# Designing a nanobody against a YdhR family protein, one change at a time

The target is a YdhR family protein from Brenneria, and the binder is a nanobody. Residues are numbered sequentially along each chain as shown.

Target sequence: MAYLLQVTYRPSARQLGSTRAETFQLAQKINKIDGLIAKIWMSDPQAGLRGGTYLFDDRAHAEAWRDEVMRARTEEGATDMQAHIFEVLDDFTALTWNTPRSWVK

Starting nanobody sequence: QVQLVESGGGLVQAGGSLRLSCAASRSDVRIDVMGWYRQAPGKQRELVADIRISGVTDYADSVKGRFTIARDNAKNTAYLQMNSLKPEDTAVYYCNADNLAYIDGELWGQGTQVTVSS

Here is the predicted structure of the unmutated complex.
Amino acid sequence: MAYLLQVTYRPSARQLGSTRAETFQLAQKINKIDGLIAKIWMSDPQAGLRGGTYLFDDRAHAEAWRDEVMRARTEEGATDMQAHIFEVLDDFTALTWNTPRSWVK
Amino acid sequence: QVQLVESGGGLVQAGGSLRLSCAASRSDVRIDVMGWYRQAPGKQRELVADIRISGVTDYADSVKGRFTIARDNAKNTAYLQMNSLKPEDTAVYYCNADNLAYIDGELWGQGTQVTVSS
């Protein structure tokens, strides 16, 4: 059973200043976290928001990462940190899962 | 500030064993991955073994079956047991630790010389 962690925040100037290369390096590191199945990287510059939606193999992995990422983004100066964990409804999700063509490697 | 304290290197004859240790100077920080890289003269630094906080391990093909990595999460300490050492294992071994939540979460030890004589 999969679990979804959704994190949103208002990025700090330090976080907005991260280069594309630094962001790729962070993505490669995040790809190593225990239990991670996928991460959807999210940005809405007009609303001043950034975030990630993470799919995990169990709830304990999602909770451990929630606590760590909430601490890390806050230490980097992010505000309005929000985090929610959901159980994934596997059957409905499987029926409505389509991979964007631009993501095919 | 977190530092990595390494120990356990030295000179050993081929077929012998060594045990490397690497301890973070603080136990209250999260370290997602701990492990060793090595660099022989004239060669690039290469992964030897690492271990995730969950206990999942990864090994270079050249050391599988001979080296074993373990960690004690409560002490933020990792151990590399190196058995059946070969002259090809001669290198400086660097402890590496990474907090995956941060771009700059990677730490390196000062390096430990391992010399395997034939």
């Amino acid at each position: 059973m999969a679990y979804l962690l959704q994190v949103t925040y208002r990025p700090s100037a330090r976080q907005l200043g991260s280069t594309r290369a630094e962001t790729f390096q962070l993505a490669q590191k995040i790809n190593k976290i225990d239990g991670l199945i996928a991460k959807i990287w999210m940005s809405d510059p007009q609303a001043g928001l950034r975030g990630g939606t993470y799919l995990f193999d169990d709830r304990a992995h999602a909770e451990a990462w929630r606590d760590e990422v909430m601490r890390a983004r806050t230490e980097e100066g992010a505000t309005d940190m929000q985090a929610h964990i959901f159980e994934v409804l596997d059957d409905f999700t499987a029926l409505t899962w389509n991979t964007p063509r631009s993501w095919v490697k | 500030q977190v530092q990595l304290v390494e120990s356990g290197g030295g000179l050993v004859q081929a077929g012998g064993s060594l045990r490397l240790s690497c301890a973070a100077s603080r136990s209250d920080v999260r370290i997602d991955v701990m492990g060793w890289y090595r660099q022989a003269p004239g060669k690039q630094r290469e992964l030897v073994a690492d271990i995730r906080i969950s206990g999942v391990t990864d090994y270079a093909d050249s050391v599988k079956g001979r080296f074993t990595i373990a960690r004690d999460n409560a002490k933020n300490t990792a151990y590399l047991q190196m058995n059946s050492l070969k002259p090809e294992d001669t290198a400086v071994y660097y402890c590496n630790a990474d907090n995956l939540a941060y771009i700059d979460g990677e730490l390196w030890g000062q390096g430990t010389q391992v010399t395997v004589s034939s």

Both the structures and the shifts in binding described here come from a computer model's judgement of predicted interfaces; none of it was measured in a laboratory.

## Leu100Ile

Leu100 sits in CDR3 of the nanobody, where it rested against the target's Lys29, Lys32 and Ile33. Here it became isoleucine, a greasy side chain of the same size but a different shape.

The Leu100Ile variant shows unchanged binding, as far as the model can tell, so the parent sequence stayed as it was. Ile100 kept all three neighbours and also reached the target's Ile30 and Trp65. Swapping one mid-sized hydrophobic side chain for another probably left the character of this contact intact.

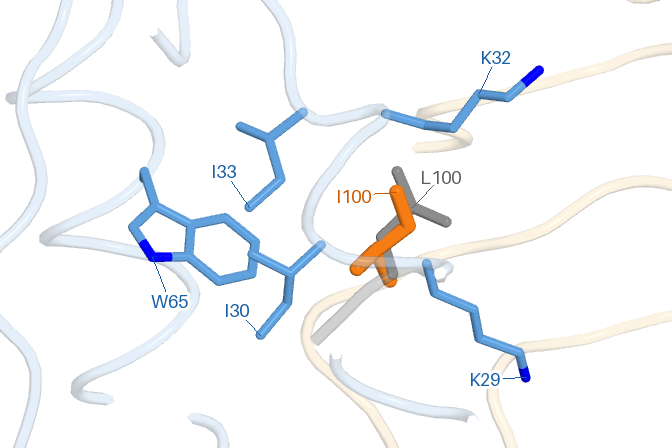
Close-up of Leu100Ile, with the old side chain in gray, the new one in orange and the target's Lys29, Ile30, Lys32, Ile33 and Trp65 in blue. In every panel, a dashed line is a polar contact in that particular model; the text goes by what most predictions agree on, which may be fewer bonds.

## Leu100Lys

The same position, still leucine in the parent sequence and still lying against Lys29, Lys32 and Ile33 of the target, was changed to lysine.

With Leu100Lys introduced, the predicted affinity of the binder for the target fell, and the change was dropped. Lys100 touched the same three residues, so the contact list alone doesn't reveal the problem. The likely reason is charge: a positive side chain now sat beside two target lysines.

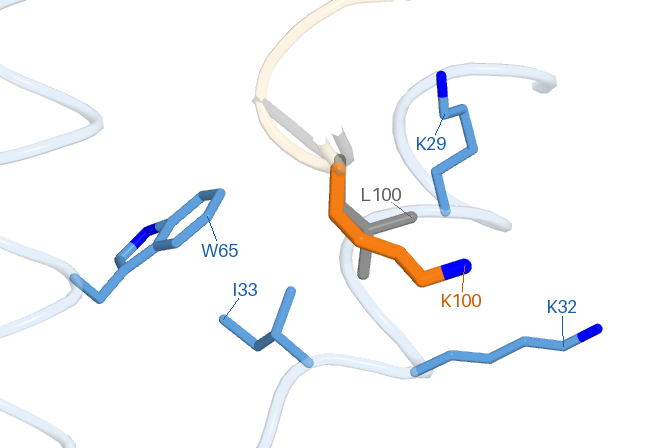
Close-up of Leu100Lys, with the target's Lys29, Lys32, Ile33 and Trp65.

## Ile103Pro

Ile103, further along CDR3, nestled against the target's Glu22 and Leu26, while its backbone hydrogen-bonded to Lys29. Proline took its place.

All told, the Ile103Pro variant is predicted to bind the target more weakly, and the parent sequence was kept. Pro103 held on to Leu26 and the backbone hydrogen bond but lost Glu22, while the binder's Tyr102 gained contact with the target's Glu76. Proline's smaller, stiffer side chain probably fills this spot less well than isoleucine.

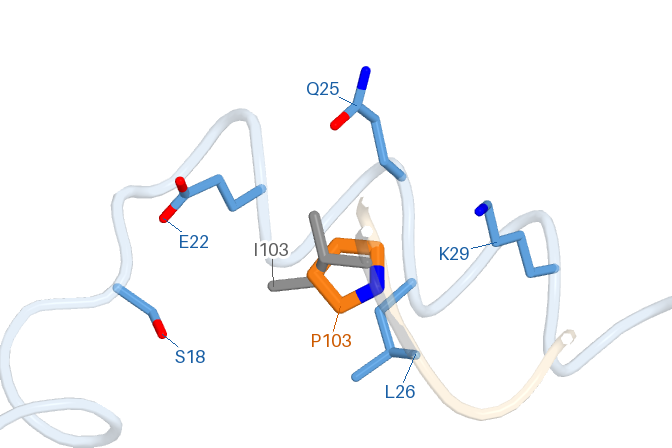
Close-up of Ile103Pro, with the target's Ser18, Glu22, Gln25, Leu26 and Lys29.

## Leu100Asp

Position 100 again, with Leu100 against Lys29, Lys32 and Ile33. This time the replacement was aspartate, whose negative charge is opposite to that of the two lysines.

Leu100Asp on the target: probable impairment, and a large one by the model's estimate. The change was not carried forward. The model found no reliable placement for Asp100, so there are no new contacts to read. Opposite charge evidently did not make up for the lost leucine; a short, polar acid probably can't replace its greasy surface.

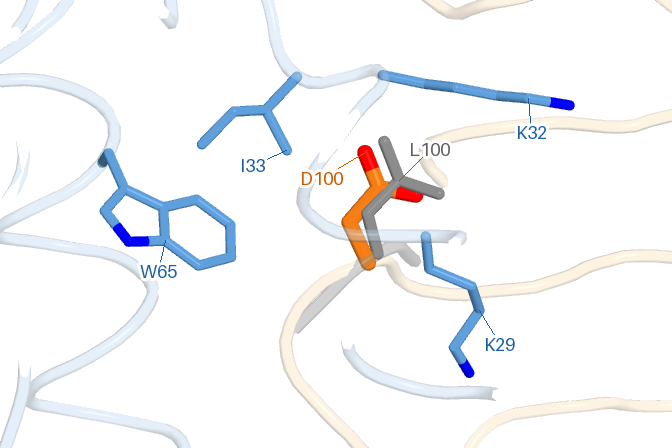
Close-up of Leu100Asp, with the target's Lys29, Lys32, Ile33 and Trp65.

## Arg30Lys

Arg30 belongs to CDR1 and lay against the target's Glu68. Lysine keeps the positive charge on a differently shaped side chain.

The Arg30Lys variant is set against the running best, and its predicted binding to the target is found to be indistinguishable. The parent sequence stood. Lys30 stayed against Glu68 and formed a salt bridge with it, but the binder's Asn99 lost its hydrogen bond to that same glutamate, and the binder's Asp32 came close to it with a matching negative charge. These gains and losses may roughly cancel.

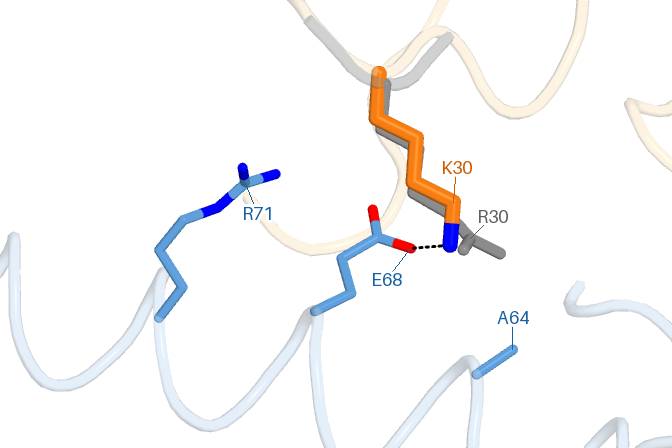
Close-up of Arg30Lys, with the target's Ala64, Glu68 and Arg71.

## Asp104Asn

Asp104, near the end of CDR3, made only glancing contact with the target's Lys29. Asparagine is nearly the same size but carries no charge.

The Asp104Asn variant shows unchanged binding in the model, and the parent sequence was retained. Asn104 grazed Lys29 just as lightly. With so little contact at stake, losing the charge probably mattered little.

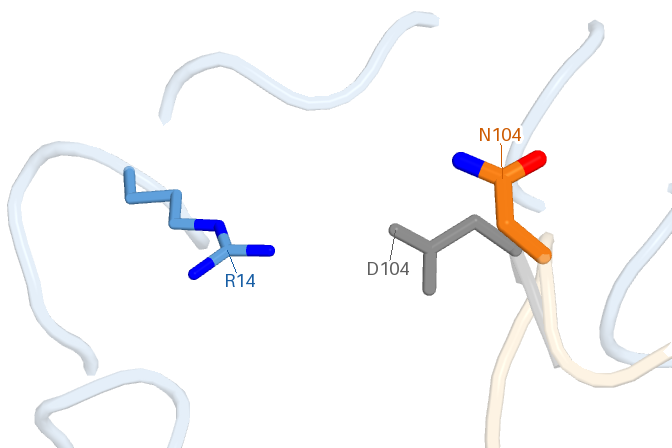
Close-up of Asp104Asn, with the target's Arg14.

## Tyr102Gln + Ile103Val

Two neighbours in CDR3 changed together. Tyr102 lay against the target's Ala72, hydrogen-bonded to Glu75 and made a backbone hydrogen bond to Lys29. Ile103 covered Glu22 and Leu26, with its own backbone hydrogen bond to Lys29.

With Tyr102Gln + Ile103Val introduced, the computed affinity of the binder for the target fell, and neither change was kept. Both backbone hydrogen bonds survived, but Gln102 lost Ala72 and Glu75, and Val103 lost Glu22. The loss of side-chain contact may explain the result, though the pair doesn't show which change cost more.

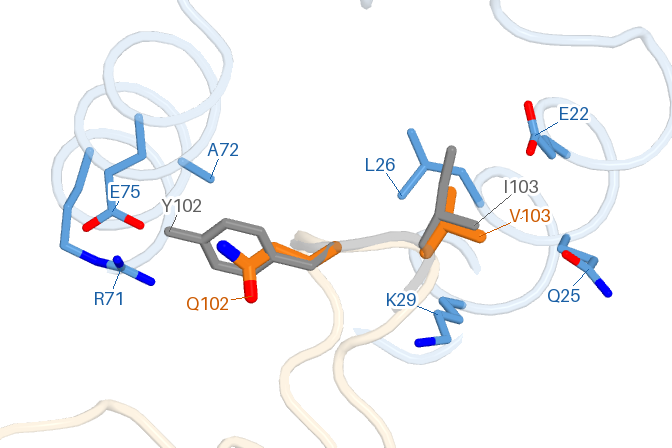
Close-up of Tyr102Gln + Ile103Val, with the target's Glu22, Gln25, Leu26, Lys29, Arg71, Ala72 and Glu75.

## Asn99Gln

Asn99 in CDR3 hydrogen-bonded to the target's Glu68. Glutamine carries the same amide group on a side chain one carbon longer.

All told, the Asn99Gln variant is predicted to bind the target more strongly, and it became the new parent sequence. The contacts don't explain why: the hydrogen bond to Glu68 disappeared, and Gln99 merely brushed Lys29 and Glu68.

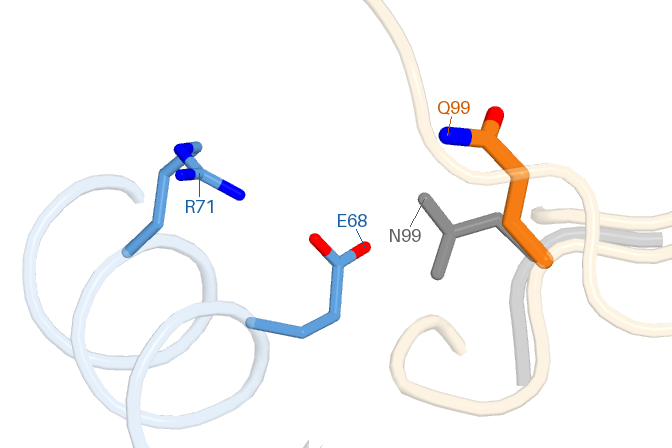
Close-up of Asn99Gln, with the target's Glu68 and Arg71.

## Gly105Pro

Gly105 follows Asp104 in CDR3 and just grazed the target's Lys29. Proline replaced the most flexible residue with the most rigid.

Gly105Pro on the target: probable impairment, according to the model, so the parent sequence with Gln99 remained. Pro105 had no lasting contact with the target, although Gln99 and Asp104 both gained backbone hydrogen bonds to Lys29. Since those gains did not help overall, the stiffer backbone may have disturbed the loop in ways the contacts don't show.

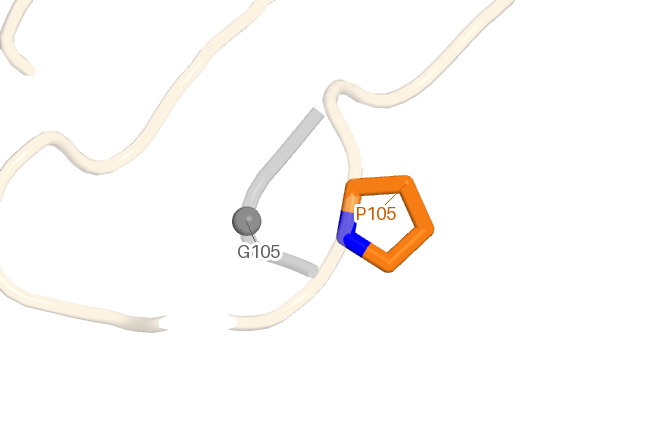
Close-up of Gly105Pro, with the old binder laid onto the new pose and no target residue near enough to be drawn.

## Asp32Tyr + Ala101Asp

This variant joined a CDR1 change to a CDR3 change. Asp32 lightly touched the target's Trp65. Ala101 sat against Trp65 too, and its backbone hydrogen-bonded to Arg73.

The Asp32Tyr + Ala101Asp variant is set against the running best, and its predicted binding to the target is found to be far inferior. Neither change was carried forward. The model could not place either new side chain dependably. One possible reason is that an acid at 101 puts charge where a small, nonpolar alanine had met an aromatic ring, but the two changes were never separated.

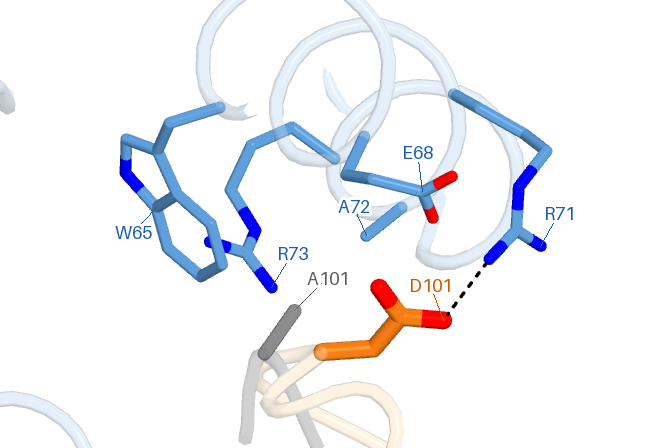
Close-up of Ala101Asp from the Asp32Tyr + Ala101Asp variant, with the target's Trp65, Glu68, Arg71, Ala72 and Arg73.

## Leu100Phe

Leu100 still rested against Lys29, Lys32 and Ile33. Phenylalanine is also hydrophobic, but larger and aromatic.

The Leu100Phe variant shows better binding by the model's reckoning, and it became the new parent sequence. Phe100 met the same three target residues, and the binder's Asp98 now lay against Lys29. Elsewhere, Arg30 lost a hydrogen bond to the backbone of Ala64, and Arg52 lost its contact with Asp34. The broader aromatic surface probably covers this patch more fully than leucine did.

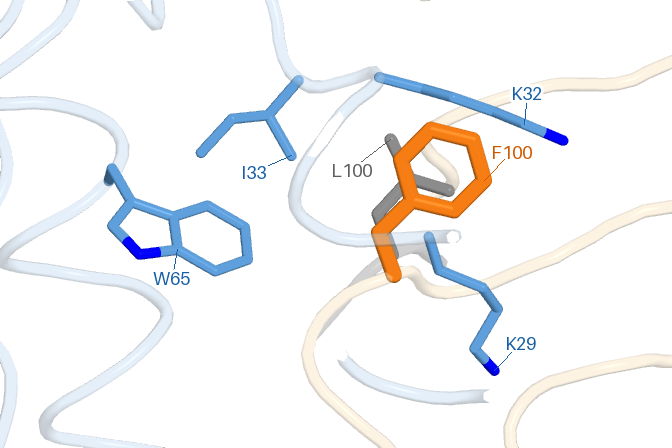
Close-up of Leu100Phe, with the target's Lys29, Lys32, Ile33 and Trp65.

## Arg30His + Ile103Val

Arg30 in CDR1 now lay against both Trp65 and Glu68 of the target, while Ile103 in CDR3 covered Glu22 and Leu26. Histidine and valine, both smaller, replaced them together.

With Arg30His + Ile103Val introduced, the affinity of the binder for the target fell in the model's estimate, and the parent sequence was kept. His30 lost Trp65 and Val103 lost Leu26. Val103 did gain a backbone hydrogen bond to Lys29, and the binder's Arg52 formed a salt bridge with Asp34. Reduced side-chain coverage is a plausible cause, but the loss can't be assigned to either change.

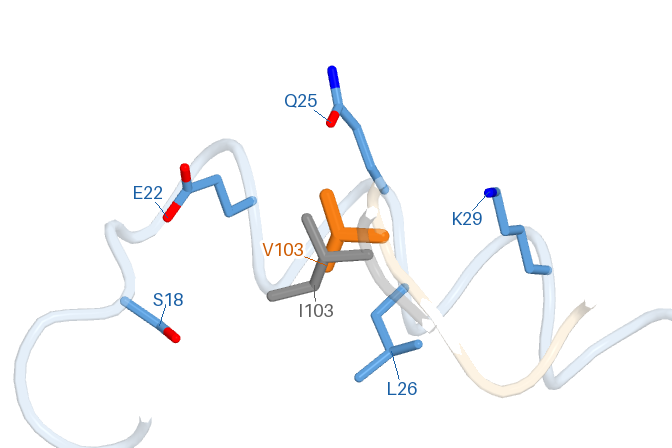
Close-up of Ile103Val from the Arg30His + Ile103Val variant, with the target's Ser18, Glu22, Gln25, Leu26 and Lys29.

## Ile53Arg

Ile53 in CDR2 only skimmed the target's Asp34. Arginine brought a long, positively charged side chain to that acid.

All told, the Ile53Arg variant is predicted to bind the target no differently, so the parent sequence kept Ile53. Arg53 did form a salt bridge with Asp34, as opposite charges would suggest. The neighbouring Ser54, however, lost its backbone hydrogen bond to Asp34 and its packing there, which may have offset the gain.

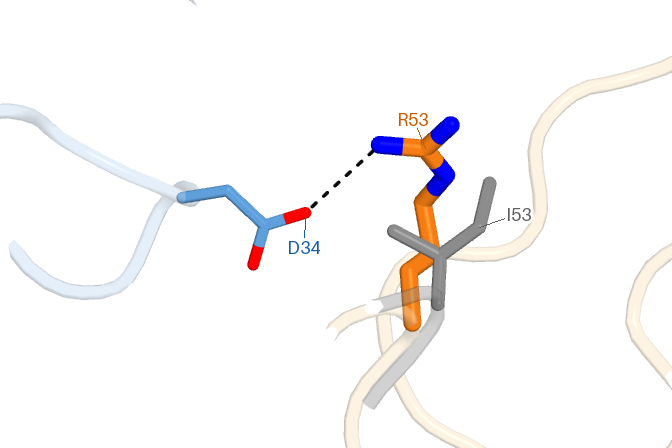
Close-up of Ile53Arg, with the target's Asp34.

## Asp98Glu

Asp98 in CDR3 formed a salt bridge with the target's Lys29 and lay against it. Glutamate has the same charge, one carbon further out.

Asp98Glu on the target: probable impairment, as the model sees it, and Asp98 stayed. Glu98 kept the salt bridge but not the close packing. Arg52 gained a salt bridge with Asp34, and Phe100 reached Trp65, yet neither rescued the variant. With the charge unchanged, the extra length is the likelier culprit.

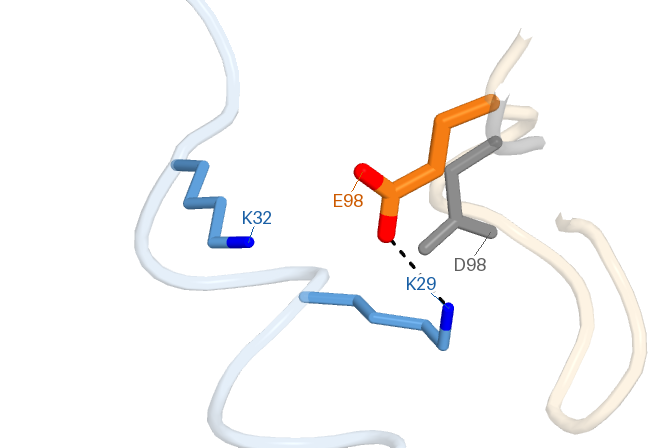
Close-up of Asp98Glu, with the target's Lys29 and Lys32.

## Phe100Leu + Asp104Asn

Phe100 covered Lys29, Lys32 and Ile33, while Asp104 now just touched the target's Arg14. The pair returned leucine to position 100 and put asparagine at 104.

The Phe100Leu + Asp104Asn variant is set against the running best, and its modelled binding to the target is found to be inferior. The parent sequence was unchanged. Leu100 met the same three residues, and Asn104 grazed Lys29. Arg30 regained its hydrogen bond to the backbone of Ala64, and Ile103 gained a backbone one to Lys29, but Asp98 no longer lay against Lys29. Leucine's smaller surface may be to blame, although this pair alone can't prove it.

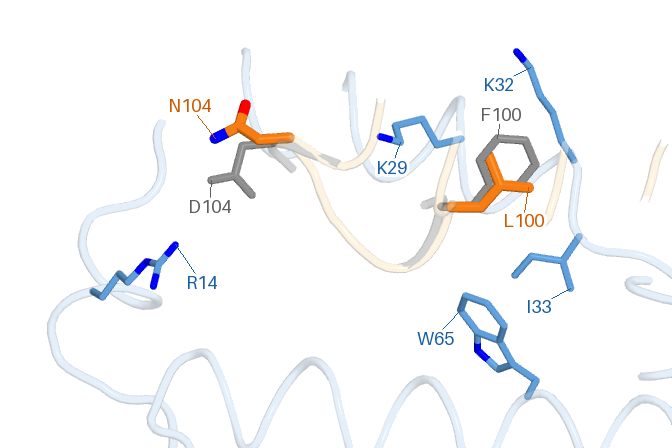
Close-up of Phe100Leu + Asp104Asn, with the target's Arg14, Lys29, Lys32, Ile33 and Trp65.

## Asp104Asn beside Phe100

Here the change at 104 stood alone, with Phe100 in place. Asp104 had just its slight touch on Arg14.

The Asp104Asn variant shows unchanged binding in the prediction, and the parent sequence was kept. Asn104 made no lasting contact, Ile103 gained a backbone hydrogen bond to Lys29, and Ser54 lost its packing on Asp34. Since this change is neutral by itself, the previous pair's predicted loss most likely came from Phe100Leu.

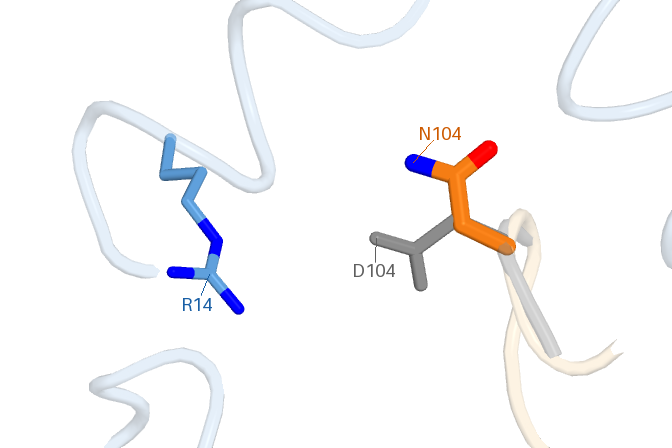
Close-up of Asp104Asn in the Phe100 parent, with the target's Arg14.

## Arg52His + Ile53Arg

Both changes fall in CDR2. The side chain of Arg52 hydrogen-bonded to the backbone of Lys32 and lay against that residue, while Ile53 only skimmed Asp34.

With Arg52His + Ile53Arg introduced, the predicted affinity of the binder for the target rose, and the pair was carried forward. His52 kept the hydrogen bond to the backbone of Lys32 and moved against Asp34. Arg53 packed on Asp34 and formed a salt bridge with it, as did Arg30. On the other side of the ledger, Ser54 lost all its contacts with Asp34, and the binder's Asp32 came near that like-charged residue. Extra positive charge around Asp34 probably helps, but Ile53Arg alone had been neutral, so the gain depends on His52 or on the combination.

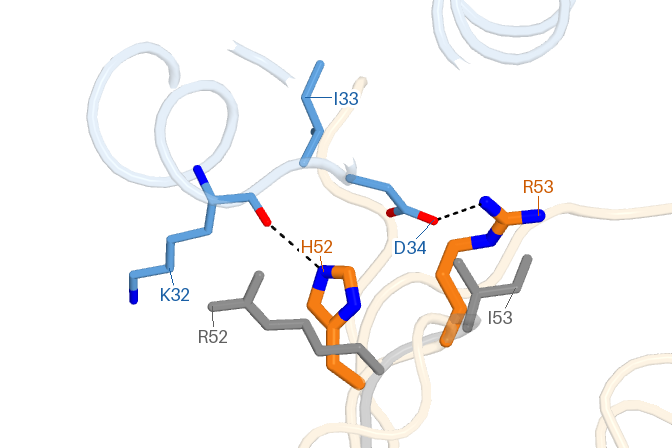
Close-up of Arg52His + Ile53Arg, with the target's Lys32, Ile33 and Asp34.

## The final design

The last variant is the best overall, and the model ranks it far above the start. It carries Arg52His, Ile53Arg, Asn99Gln and Leu100Phe.

Final nanobody sequence: QVQLVESGGGLVQAGGSLRLSCAASRSDVRIDVMGWYRQAPGKQRELVADIHRSGVTDYADSVKGRFTIARDNAKNTAYLQMNSLKPEDTAVYYCNADQFAYIDGELWGQGTQVTVSS

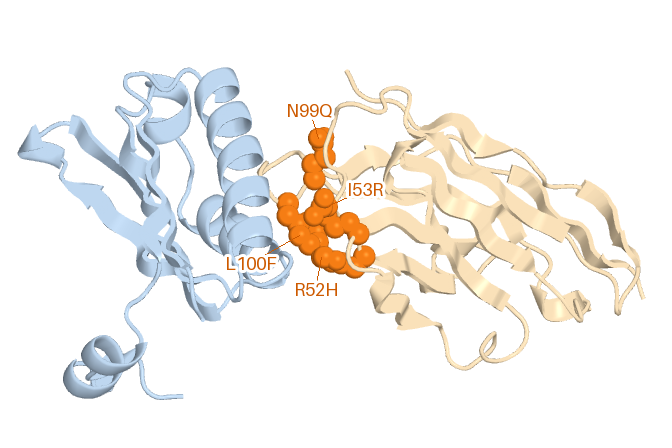
The whole final complex, with the target in pale blue, the binder in pale orange and the side chains that differ from the start as orange spheres.

## What this target wants from a binder

The predictions favor a CDR3 that brings a greasy, preferably aromatic side chain to Lys29, Lys32 and Ile33. At position 100, phenylalanine did best, leucine and isoleucine were equivalent, lysine was worse and aspartate far worse. Charge of either sign is best avoided there.

Beside it, position 98 favors a short acid for Lys29: aspartate outdid glutamate. Position 103 favors isoleucine against Glu22 and Leu26. Proline was worse alone, and valine appeared only in losing pairs. Tyr102, which reaches Ala72 and Glu75, and the small Ala101 beside Trp65 also look worth keeping, though each was changed only alongside another residue.

Around Asp34, the predictions favor histidine at 52 together with arginine at 53; arginine at 53 alone brought no gain. Near Glu68, position 30 accepts arginine or lysine, while histidine was seen only in a losing pair. Glutamine is favored over asparagine at 99, for reasons the contacts leave open. Position 104 tolerates aspartate or asparagine, and 105 is better left as glycine than made proline.

The broader lesson is that a new salt bridge or hydrogen bond did not guarantee a better prediction. What a change takes away from its neighbours matters as well.